Designing a nanobody against human SPEG neighbor protein

The target, the Ig-like domain of human SPEG neighbor protein: PRVLEPLKDVVLIEGSAAKLTCRISAFPDPFIRWSKDGKELRDGPKYRYVFEDPDVVALVVRDGELADLGQYSINVTNPFGQCSDSARIL

The starting nanobody, numbered sequentially along its chain: EVQLVESGGGLVQAGGFLRLSCELRGSTISSYAMAWFRQAPGKEREFVAGMTREGYTFEFVKGRFTISRDNAKSTVYLQMSSLKPEDTAIYFCARTGGRSRFLTESVFAYWGRGTQVTVSS

Predicted complex (target, then binder):
Amino acid sequence: PRVLEPLKDVVLIEGSAAKLTCRISAFPDPFIRWSKDGKELRDGPKYRYVFEDPDVVALVVRDGELADLGQYSINVTNPFGQCSDSARIL
Amino acid sequence: EVQLVESGGGLVQAGGFLRLSCELRGSTISSYAMAWFRQAPGKEREFVAGMTREGYTFEFVKGRFTISRDNAKSTVYLQMSSLKPEDTAIYFCARTGGRSRFLTESVFAYWGRGTQVTVSS
Repeated sequence: PRVLEPLKDVVLIEGSAAKLTCRISAFPDPFIRWSKDGKELRDGPKYRYVFEDPDVVALVVRDGELADLGQYSINVTNPFGQCSDSARIL
Repeated sequence: EVQLVESGGGLVQAGGFLRLSCELRGSTISSYAMAWFRQAPGKEREFVAGMTREGYTFEFVKGRFTISRDNAKSTVYLQMSSLKPEDTAIYFCARTGGRSRFLTESVFAYWGRGTQVTVSS
């Protein structure tokens, strides 16, 4: 797997959503995991895993609050290896 | 009417092995990604191993678990070796709902009831 366009830092607006976006190239189709400060984030109402055609992968952090500030990482894993990238929500 | 039925769980001593089976009824397995997840008491469900629709496999348990399939029997297997007490969990088989380019737990629409694996020290 390879990161084609890296994550960029984003600014948090309290009460609003923050979106971290990157582009990923991987074959076969990879498994995606997002984490914050080393802790895996589950896809659900607070943290949404978003996939956009054809190779965009994003994480939406909803209802922003001060606790959401910090370093976020994506891990991309498939049978041939893994790659990762990180960015901060400020 | 897609149905997944797991079997093969049980009690095993540390260092042992088990093979879990997951029979897929009402669908062919070769058109969808398949995966095994597990959930230990008090913990969130986690991804253990997966197979893409093309048949490529990957695993997240440090090379101790291997996923495979038998298309003629519509069955997916999880071969578990060098088992440790921390592997104790309910193991679930799952199939994706559609054709997804990226895998995460939420894209798996069909789940079995799970099979218990208990590893004693």

All structures and binding effects described here are computed predictions, not measurements.

1. The first variant makes two replacements in the starting binder, p.Arg53Lys in CDR2 and p.Ser106Lys in CDR3. Arg53 forms a salt bridge with target Asp29, and Ser106 hydrogen-bonds to target Asp43. When binding is evaluated computationally, the pair neither helps nor hurts appreciably. Lys53 keeps the salt bridge and Lys106 forms one with Asp43, perhaps just exchanging one polar contact for another of similar worth. The starting design remains the parent, the design on which the next variant is built.

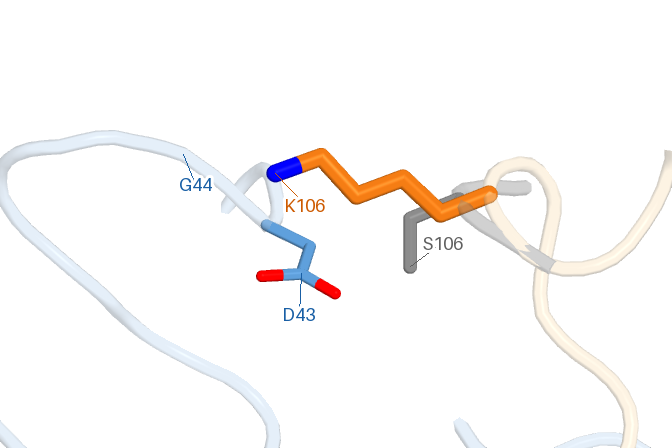
The p.Ser106Lys replacement near target Asp43 and Gly44, with the old side chain gray, the new one orange and target residues blue. Only one of the repeated predictions is pictured each time, with dashes for its possible hydrogen bonds; the text goes by what most predictions agree on, which may be fewer bonds.

2. Next come p.Phe102Leu and p.Leu103Asn, both in CDR3. Phe102 sits in a largely hydrophobic patch formed by target Ile24, Pro30, Ile32, Phe51, Asp55 and Val57. Leu103 rests on target Pro30 and Phe31, and its backbone hydrogen-bonds to those of Pro30 and Ile32. The variant's predicted affinity is far lower than the parent's. No reliable bound structure emerges. Both replacements reduce nonpolar surface, a plausible cause, but their effects cannot be separated here.

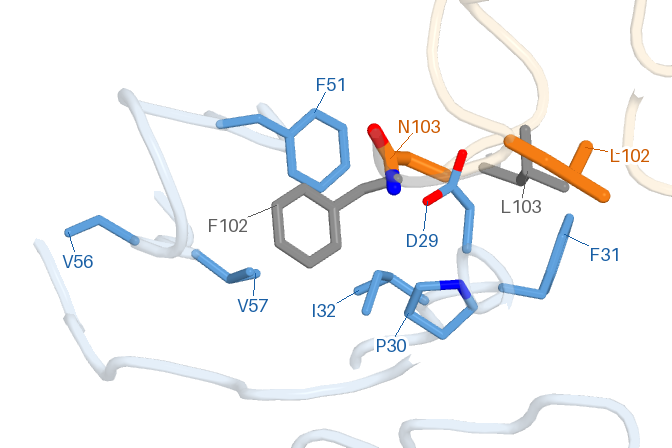
The p.Phe102Leu and p.Leu103Asn variant laid onto the parent's pose, near target Pro30, Phe31, Ile32 and Phe51.

3. This variant combines p.Tyr56Val with p.Phe102Ile. In CDR2, Tyr56 lies against target loop residues Phe27, Pro28, Pro79 and Phe80, while Phe102 occupies its hydrophobic patch. The thing to know about this pair is that it greatly weakens the modelled interaction. The binder's placement becomes uncertain. Two broad rings give way to smaller, beta-branched side chains, which may cover these surfaces poorly.

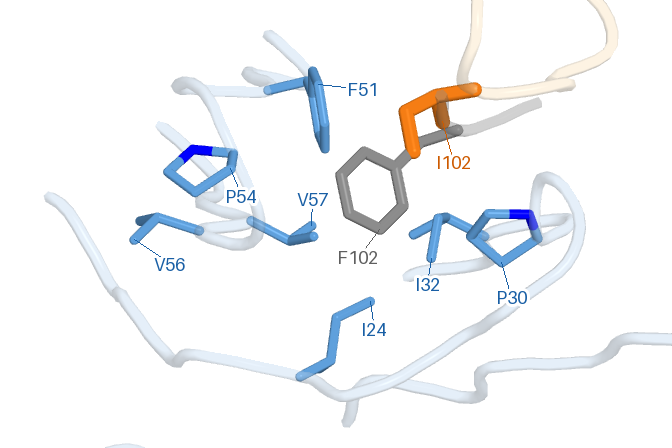
The p.Phe102Ile replacement among target Ile24, Pro30, Ile32, Phe51 and Val57.

4. Here p.Phe102Leu is made alone, removing the ring that reaches target Ile24, Ile32 and Phe51. The binder is predicted to underperform the parent by a wide margin, again without a dependable pose. This replacement therefore suffices for a loss like that of variant 2. With the rest of CDR3 as it stands, leucine apparently cannot substitute for the ring.

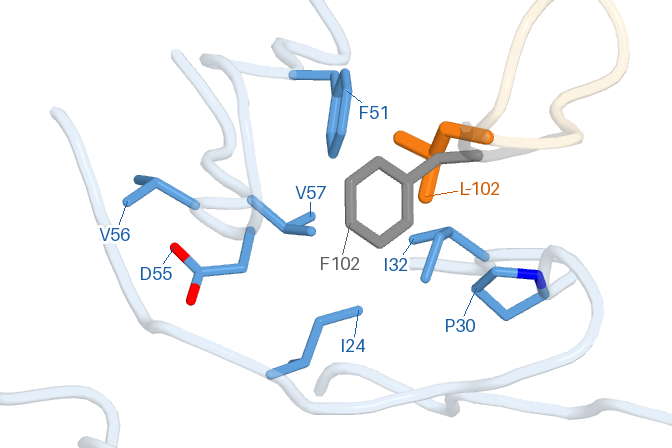
The p.Phe102Leu replacement among target Ile24, Pro30, Ile32, Phe51 and Val57.

5. The replacements are now p.Phe102Ala and p.Glu105Tyr. Phe102 fills the patch beside target Phe51, and Glu105 makes a salt bridge with target Arg42. Evaluated in the model, the pair hurts binding, and no convincing complex forms. Alanine offers little to pack with and tyrosine lacks glutamate's charge, so either could contribute. The starting design is still the parent.

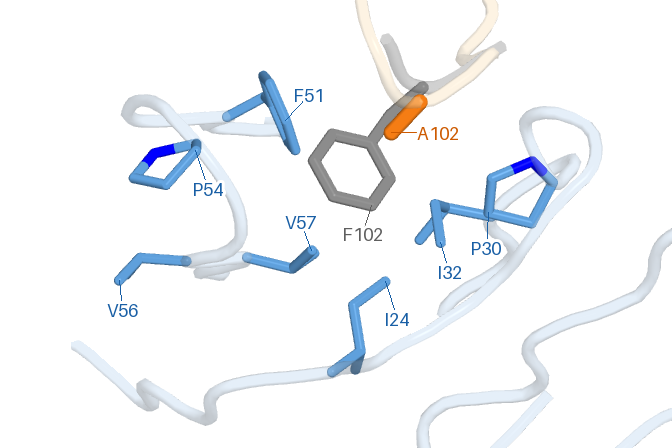
The p.Phe102Ala replacement, with target Ile24, Pro30, Ile32, Phe51 and Val57.

6. The replacement p.Thr104Ser removes a methyl group from a CDR3 residue that touches target Tyr49 and Phe51. Seemingly, the variant's affinity is higher than the parent's, as computed. Ser104 keeps both contacts, while binder Val107 now meets target Phe51 and binder Glu54 meets target Phe27. The smaller side chain may let the loop settle more comfortably against the aromatic strand. This variant becomes the parent.

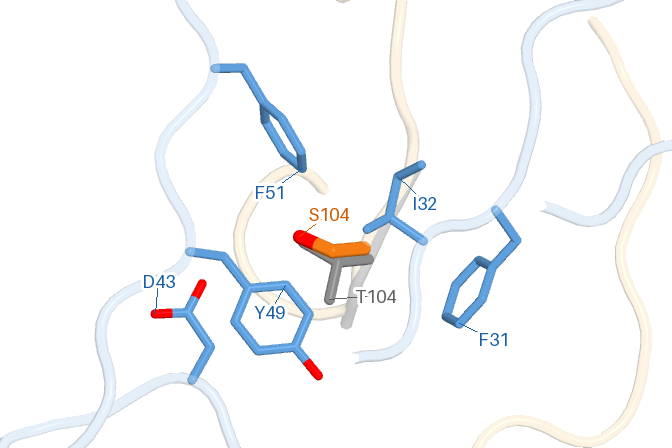
The p.Thr104Ser replacement beside target Tyr49 and Phe51.

7. Two CDR3 neighbors change together, p.Ser106Tyr and p.Val107Arg. Ser106 hydrogen-bonds to target Asp43, and Val107 leans on target Phe51. The pair is predicted to weaken the interaction severely. Without a trustworthy pose there are no new contacts to inspect. Two larger side chains may be hard to accommodate in the loop as it now sits, and neither is kept.

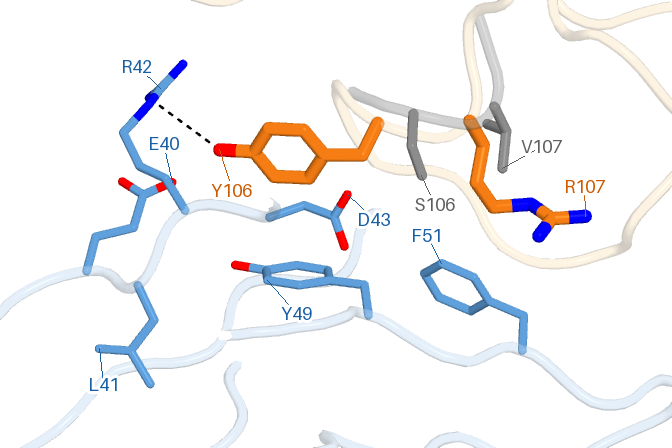
The p.Ser106Tyr and p.Val107Arg replacements near target Arg42, Asp43, Tyr49 and Phe51.

8. This variant carries p.Thr52Ser and p.Phe102Met. Thr52, in CDR2, contacts target Pro28 and Pro79, while Phe102 reaches across its patch to target Ile24. In the prediction, this binder underperforms the parent. Ser52 only grazes Pro28, and Met102 keeps most of the ring's contacts but misses Ile24. Binder Arg101 also loses a hydrogen bond to the backbone of target Pro54. Thinner packing at either site could account for the decline.

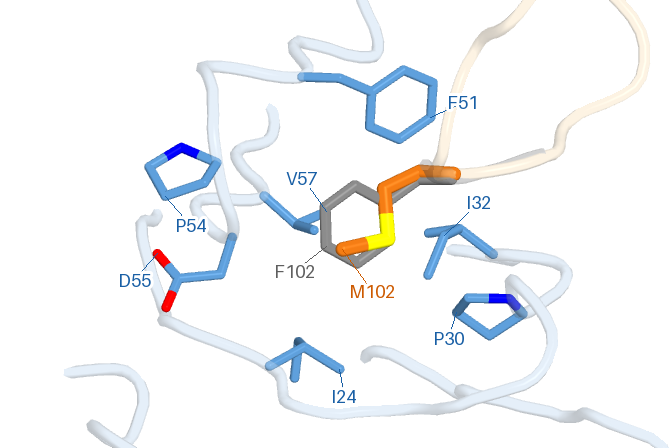
The p.Phe102Met replacement among target Ile24, Pro30, Ile32, Phe51 and Val57.

9. Now p.Val107Arg is made alone, at the position that touches target Phe51. Binding is evaluated, and the replacement is predicted to hurt it. Arg107 still lies against Phe51, so the contacts do not explain the loss. The drop is smaller than in variant 7, suggesting that Tyr106 adds to the cost in that setting.

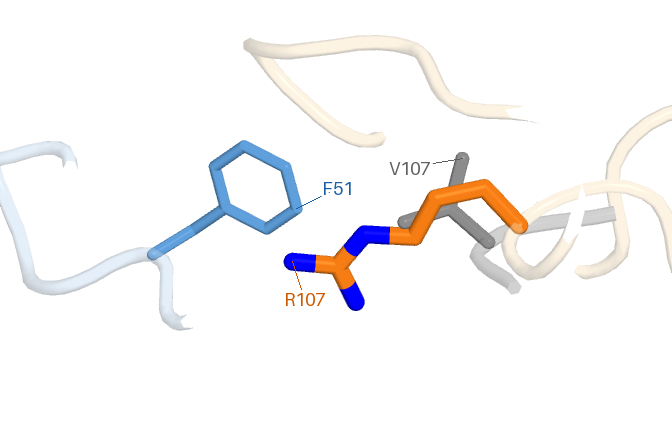
The p.Val107Arg replacement beside target Phe51.

10. The next pair is p.Phe58Arg and p.Val107Pro. Phe58, in CDR2, sits against target Phe31 and Pro79, and Val107 against target Phe51. Computed affinity is much lower than the parent's, and the binder finds no well-defined position. Arginine brings charge to a nonpolar contact and proline restricts the CDR3 backbone, so either may be responsible. Variant 6 remains the parent.

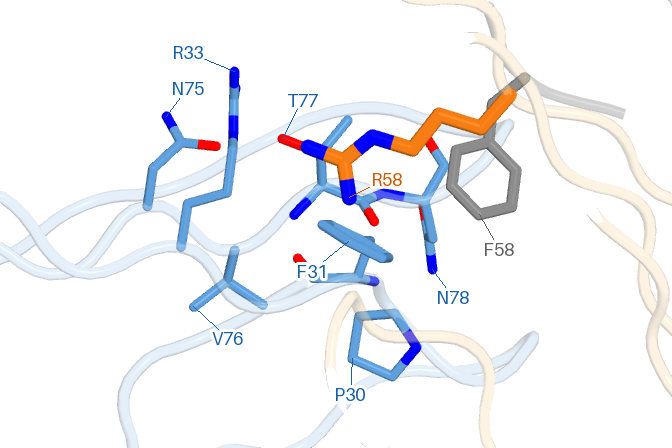
The p.Phe58Arg replacement, with the variant laid onto the parent's pose, near target Phe31, Arg33 and Thr77.

11. Here p.Phe102Leu is combined with p.Val107Arg. In the parent, both old residues touch target Phe51, and Phe102 also reaches Ile24 and Ile32. The thing to know about this combination is that it strengthens the predicted interaction. Leu102 contacts target Pro30, Phe51, Asp53, Pro54 and Val57, while Arg107 stays on Phe51. Binder Ser100 gains a hydrogen bond to target Asp53, and binder Thr52 and Arg101 meet target Asp29. CDR2 gives up some contacts, including the Arg53 salt bridge. Only position 102 differs from variant 9, so leucine is an advantage alongside Ser104 and Arg107, unlike in variant 4. CDR3 seems to adopt a different fit, and both replacements enter the new parent.

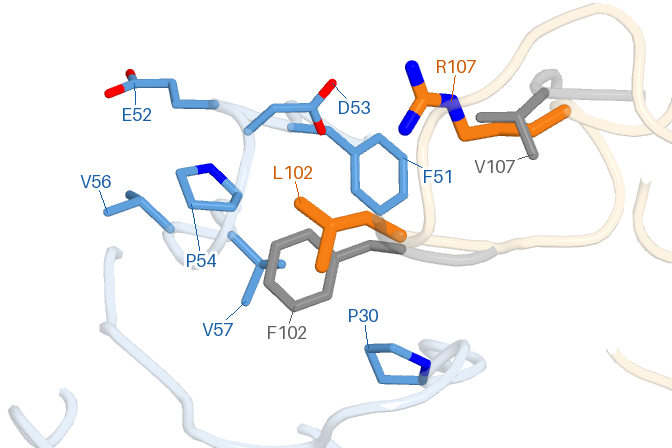
The p.Phe102Leu and p.Val107Arg replacements near target Pro30, Phe51, Asp53, Pro54 and Val57.

12. The replacement p.Thr57Asn alters a CDR2 residue that only brushes target Pro79. This binder is expected to underperform the parent badly. Asn57 is just as peripheral. Binder Leu102 loses target Val57, but the Arg53 salt bridge and some CDR2 packing return, so the contacts give no clear account of so large a drop. Threonine may help maintain the loop's shape.

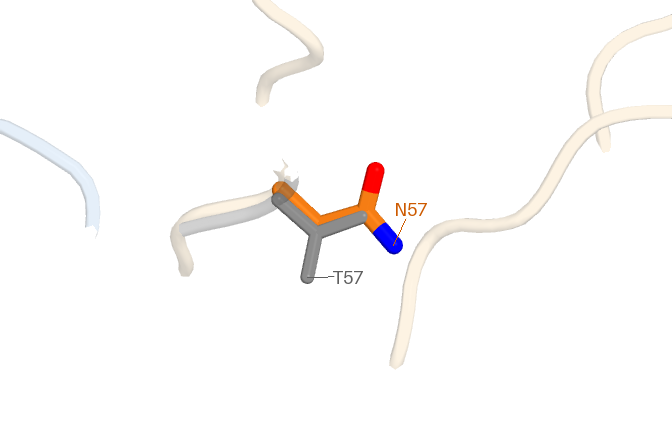
The p.Thr57Asn replacement, with no target residue close enough to be drawn.

13. This variant introduces p.Leu102Val and p.Leu103Ile. Leu102 lies between target Pro30 and Phe51, while Leu103 touches target Asp29 and Phe31 and pairs with the backbone of Pro30 and Ile32. On evaluation, the pair sharply hurts modelled binding, leaving no credible pose. Both new residues are hydrophobic but branch close to the backbone, which may spoil the packing or the backbone pairing. Shape appears to matter as well as hydrophobicity.

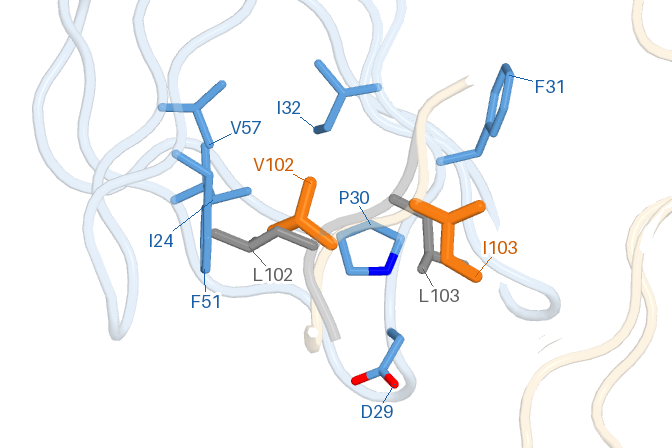
The p.Leu102Val and p.Leu103Ile replacements near target Pro30, Phe31, Ile32 and Phe51.

14. With p.Tyr56Asn, CDR2 gives up the ring that rests on target Pro79 and Phe80. The variant's predicted affinity falls far below the parent's. Asn56 still touches Pro79 but no longer reaches Phe80. A small polar amide is probably a poor partner for these nonpolar rings, and a need for a broad side chain here also fits variant 3.

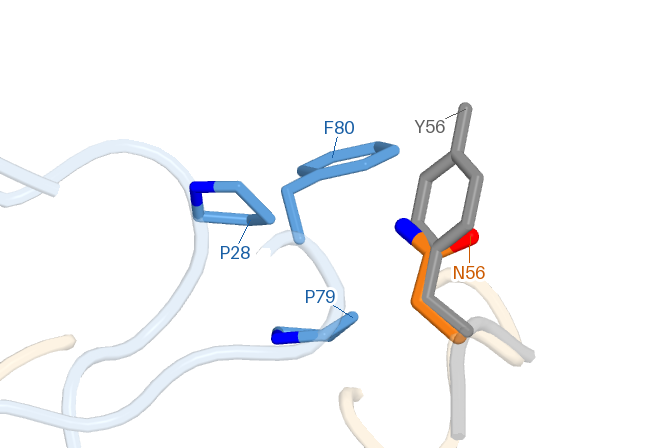
The p.Tyr56Asn replacement near target Pro28, Pro79 and Phe80.

15. Two starting residues return with p.Leu102Phe and p.Ser104Thr, while Arg107 stays. Leu102 contacts target Phe51, Asp53 and Pro54, among others, and Ser104 touches target Tyr49 and Phe51. Together the replacements greatly weaken the computed interaction. Phe102 recovers its original contacts and Thr104 keeps those of serine, but binder Ser100 loses its hydrogen bond to target Asp53, and binder Thr52 and Arg101 leave target Asp29. The fit gained in variant 11 seems to be undone, and that variant remains the parent.

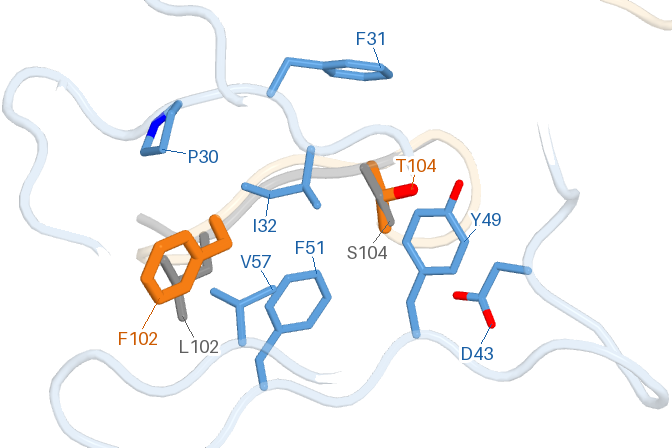
The p.Leu102Phe and p.Ser104Thr replacements near target Pro30, Ile32, Tyr49 and Phe51.

16. Here p.Ser106Tyr is made alone, replacing the serine that hydrogen-bonds to target Asp43. The binder is predicted to outbind the parent. Tyr106 lies against target Arg42, Asp43 and Tyr49, and hydrogen-bonds to Arg42 and the backbone of Asp43. A ring with a hydroxyl plausibly suits this mixed polar and aromatic surface. Variant 7 differs only in having Phe102, so the benefit appears to depend on the loop arrangement that comes with Leu102. The replacement is kept.

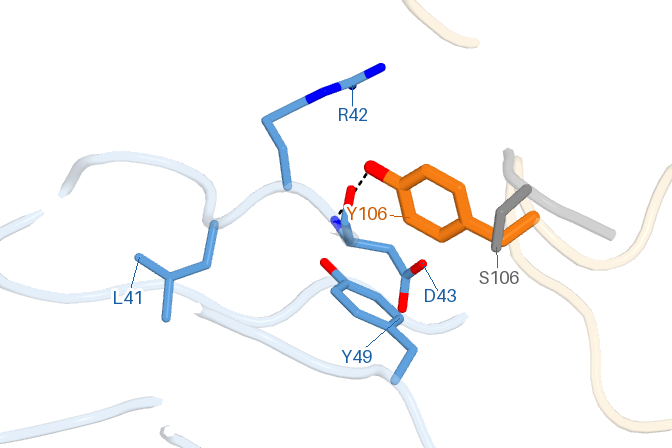
The p.Ser106Tyr replacement near target Leu41, Arg42, Asp43 and Tyr49.

Variant 16 is the best design overall, carrying p.Phe102Leu, p.Thr104Ser, p.Ser106Tyr and p.Val107Arg. It has a confidently modelled interface and is predicted to bind far better than the start.

Its sequence is: EVQLVESGGGLVQAGGFLRLSCELRGSTISSYAMAWFRQAPGKEREFVAGMTREGYTFEFVKGRFTISRDNAKSTVYLQMSSLKPEDTAIYFCARTGGRSRLLSEYRFAYWGRGTQVTVSS

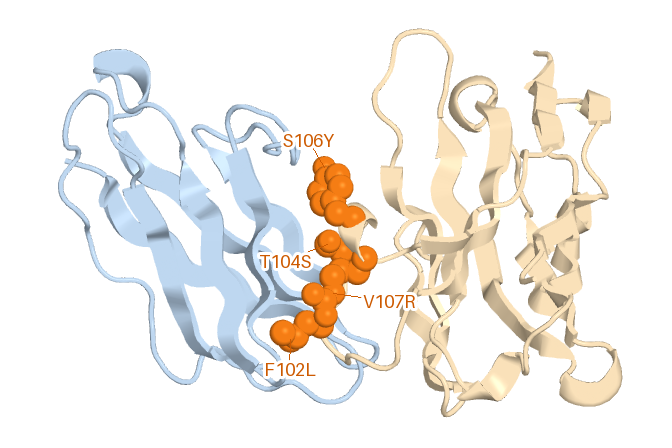
The final complex, with the target pale blue, the binder pale orange and the side chains that differ from the start as orange spheres.

For this target, the predictions favor a hydrophobic CDR3 center with polar contacts around it. Binder Leu102 occupies the patch around target Ile24, Pro30, Phe51 and Val57, Leu103 pairs with the target backbone, and a small Ser104 sits against target Tyr49 and Phe51. Around them, binder Glu44, Glu105 and Tyr106 engage target Arg42, Arg101 forms a salt bridge with target Asp29, and Ser100 and Arg107 engage target Asp53. Outside CDR3, the predictions favor keeping aromatic Tyr56 on target Pro79 and Phe80, along with Thr57. Binder Phe37, Phe47 and Phe58 surround target Phe31, though their individual contributions are untested.

The predictions argue against asparagine at binder position 56 or 57. Less decisively, because they appear only in pairs, they disfavor alanine, methionine or beta-branched residues at 102, replacing Leu103, arginine at 58 and proline at 107. Above all, they favor choosing CDR3 residues as a set: Leu102, Tyr106 and Arg107 each lower predicted binding in one setting, yet all belong to the best design.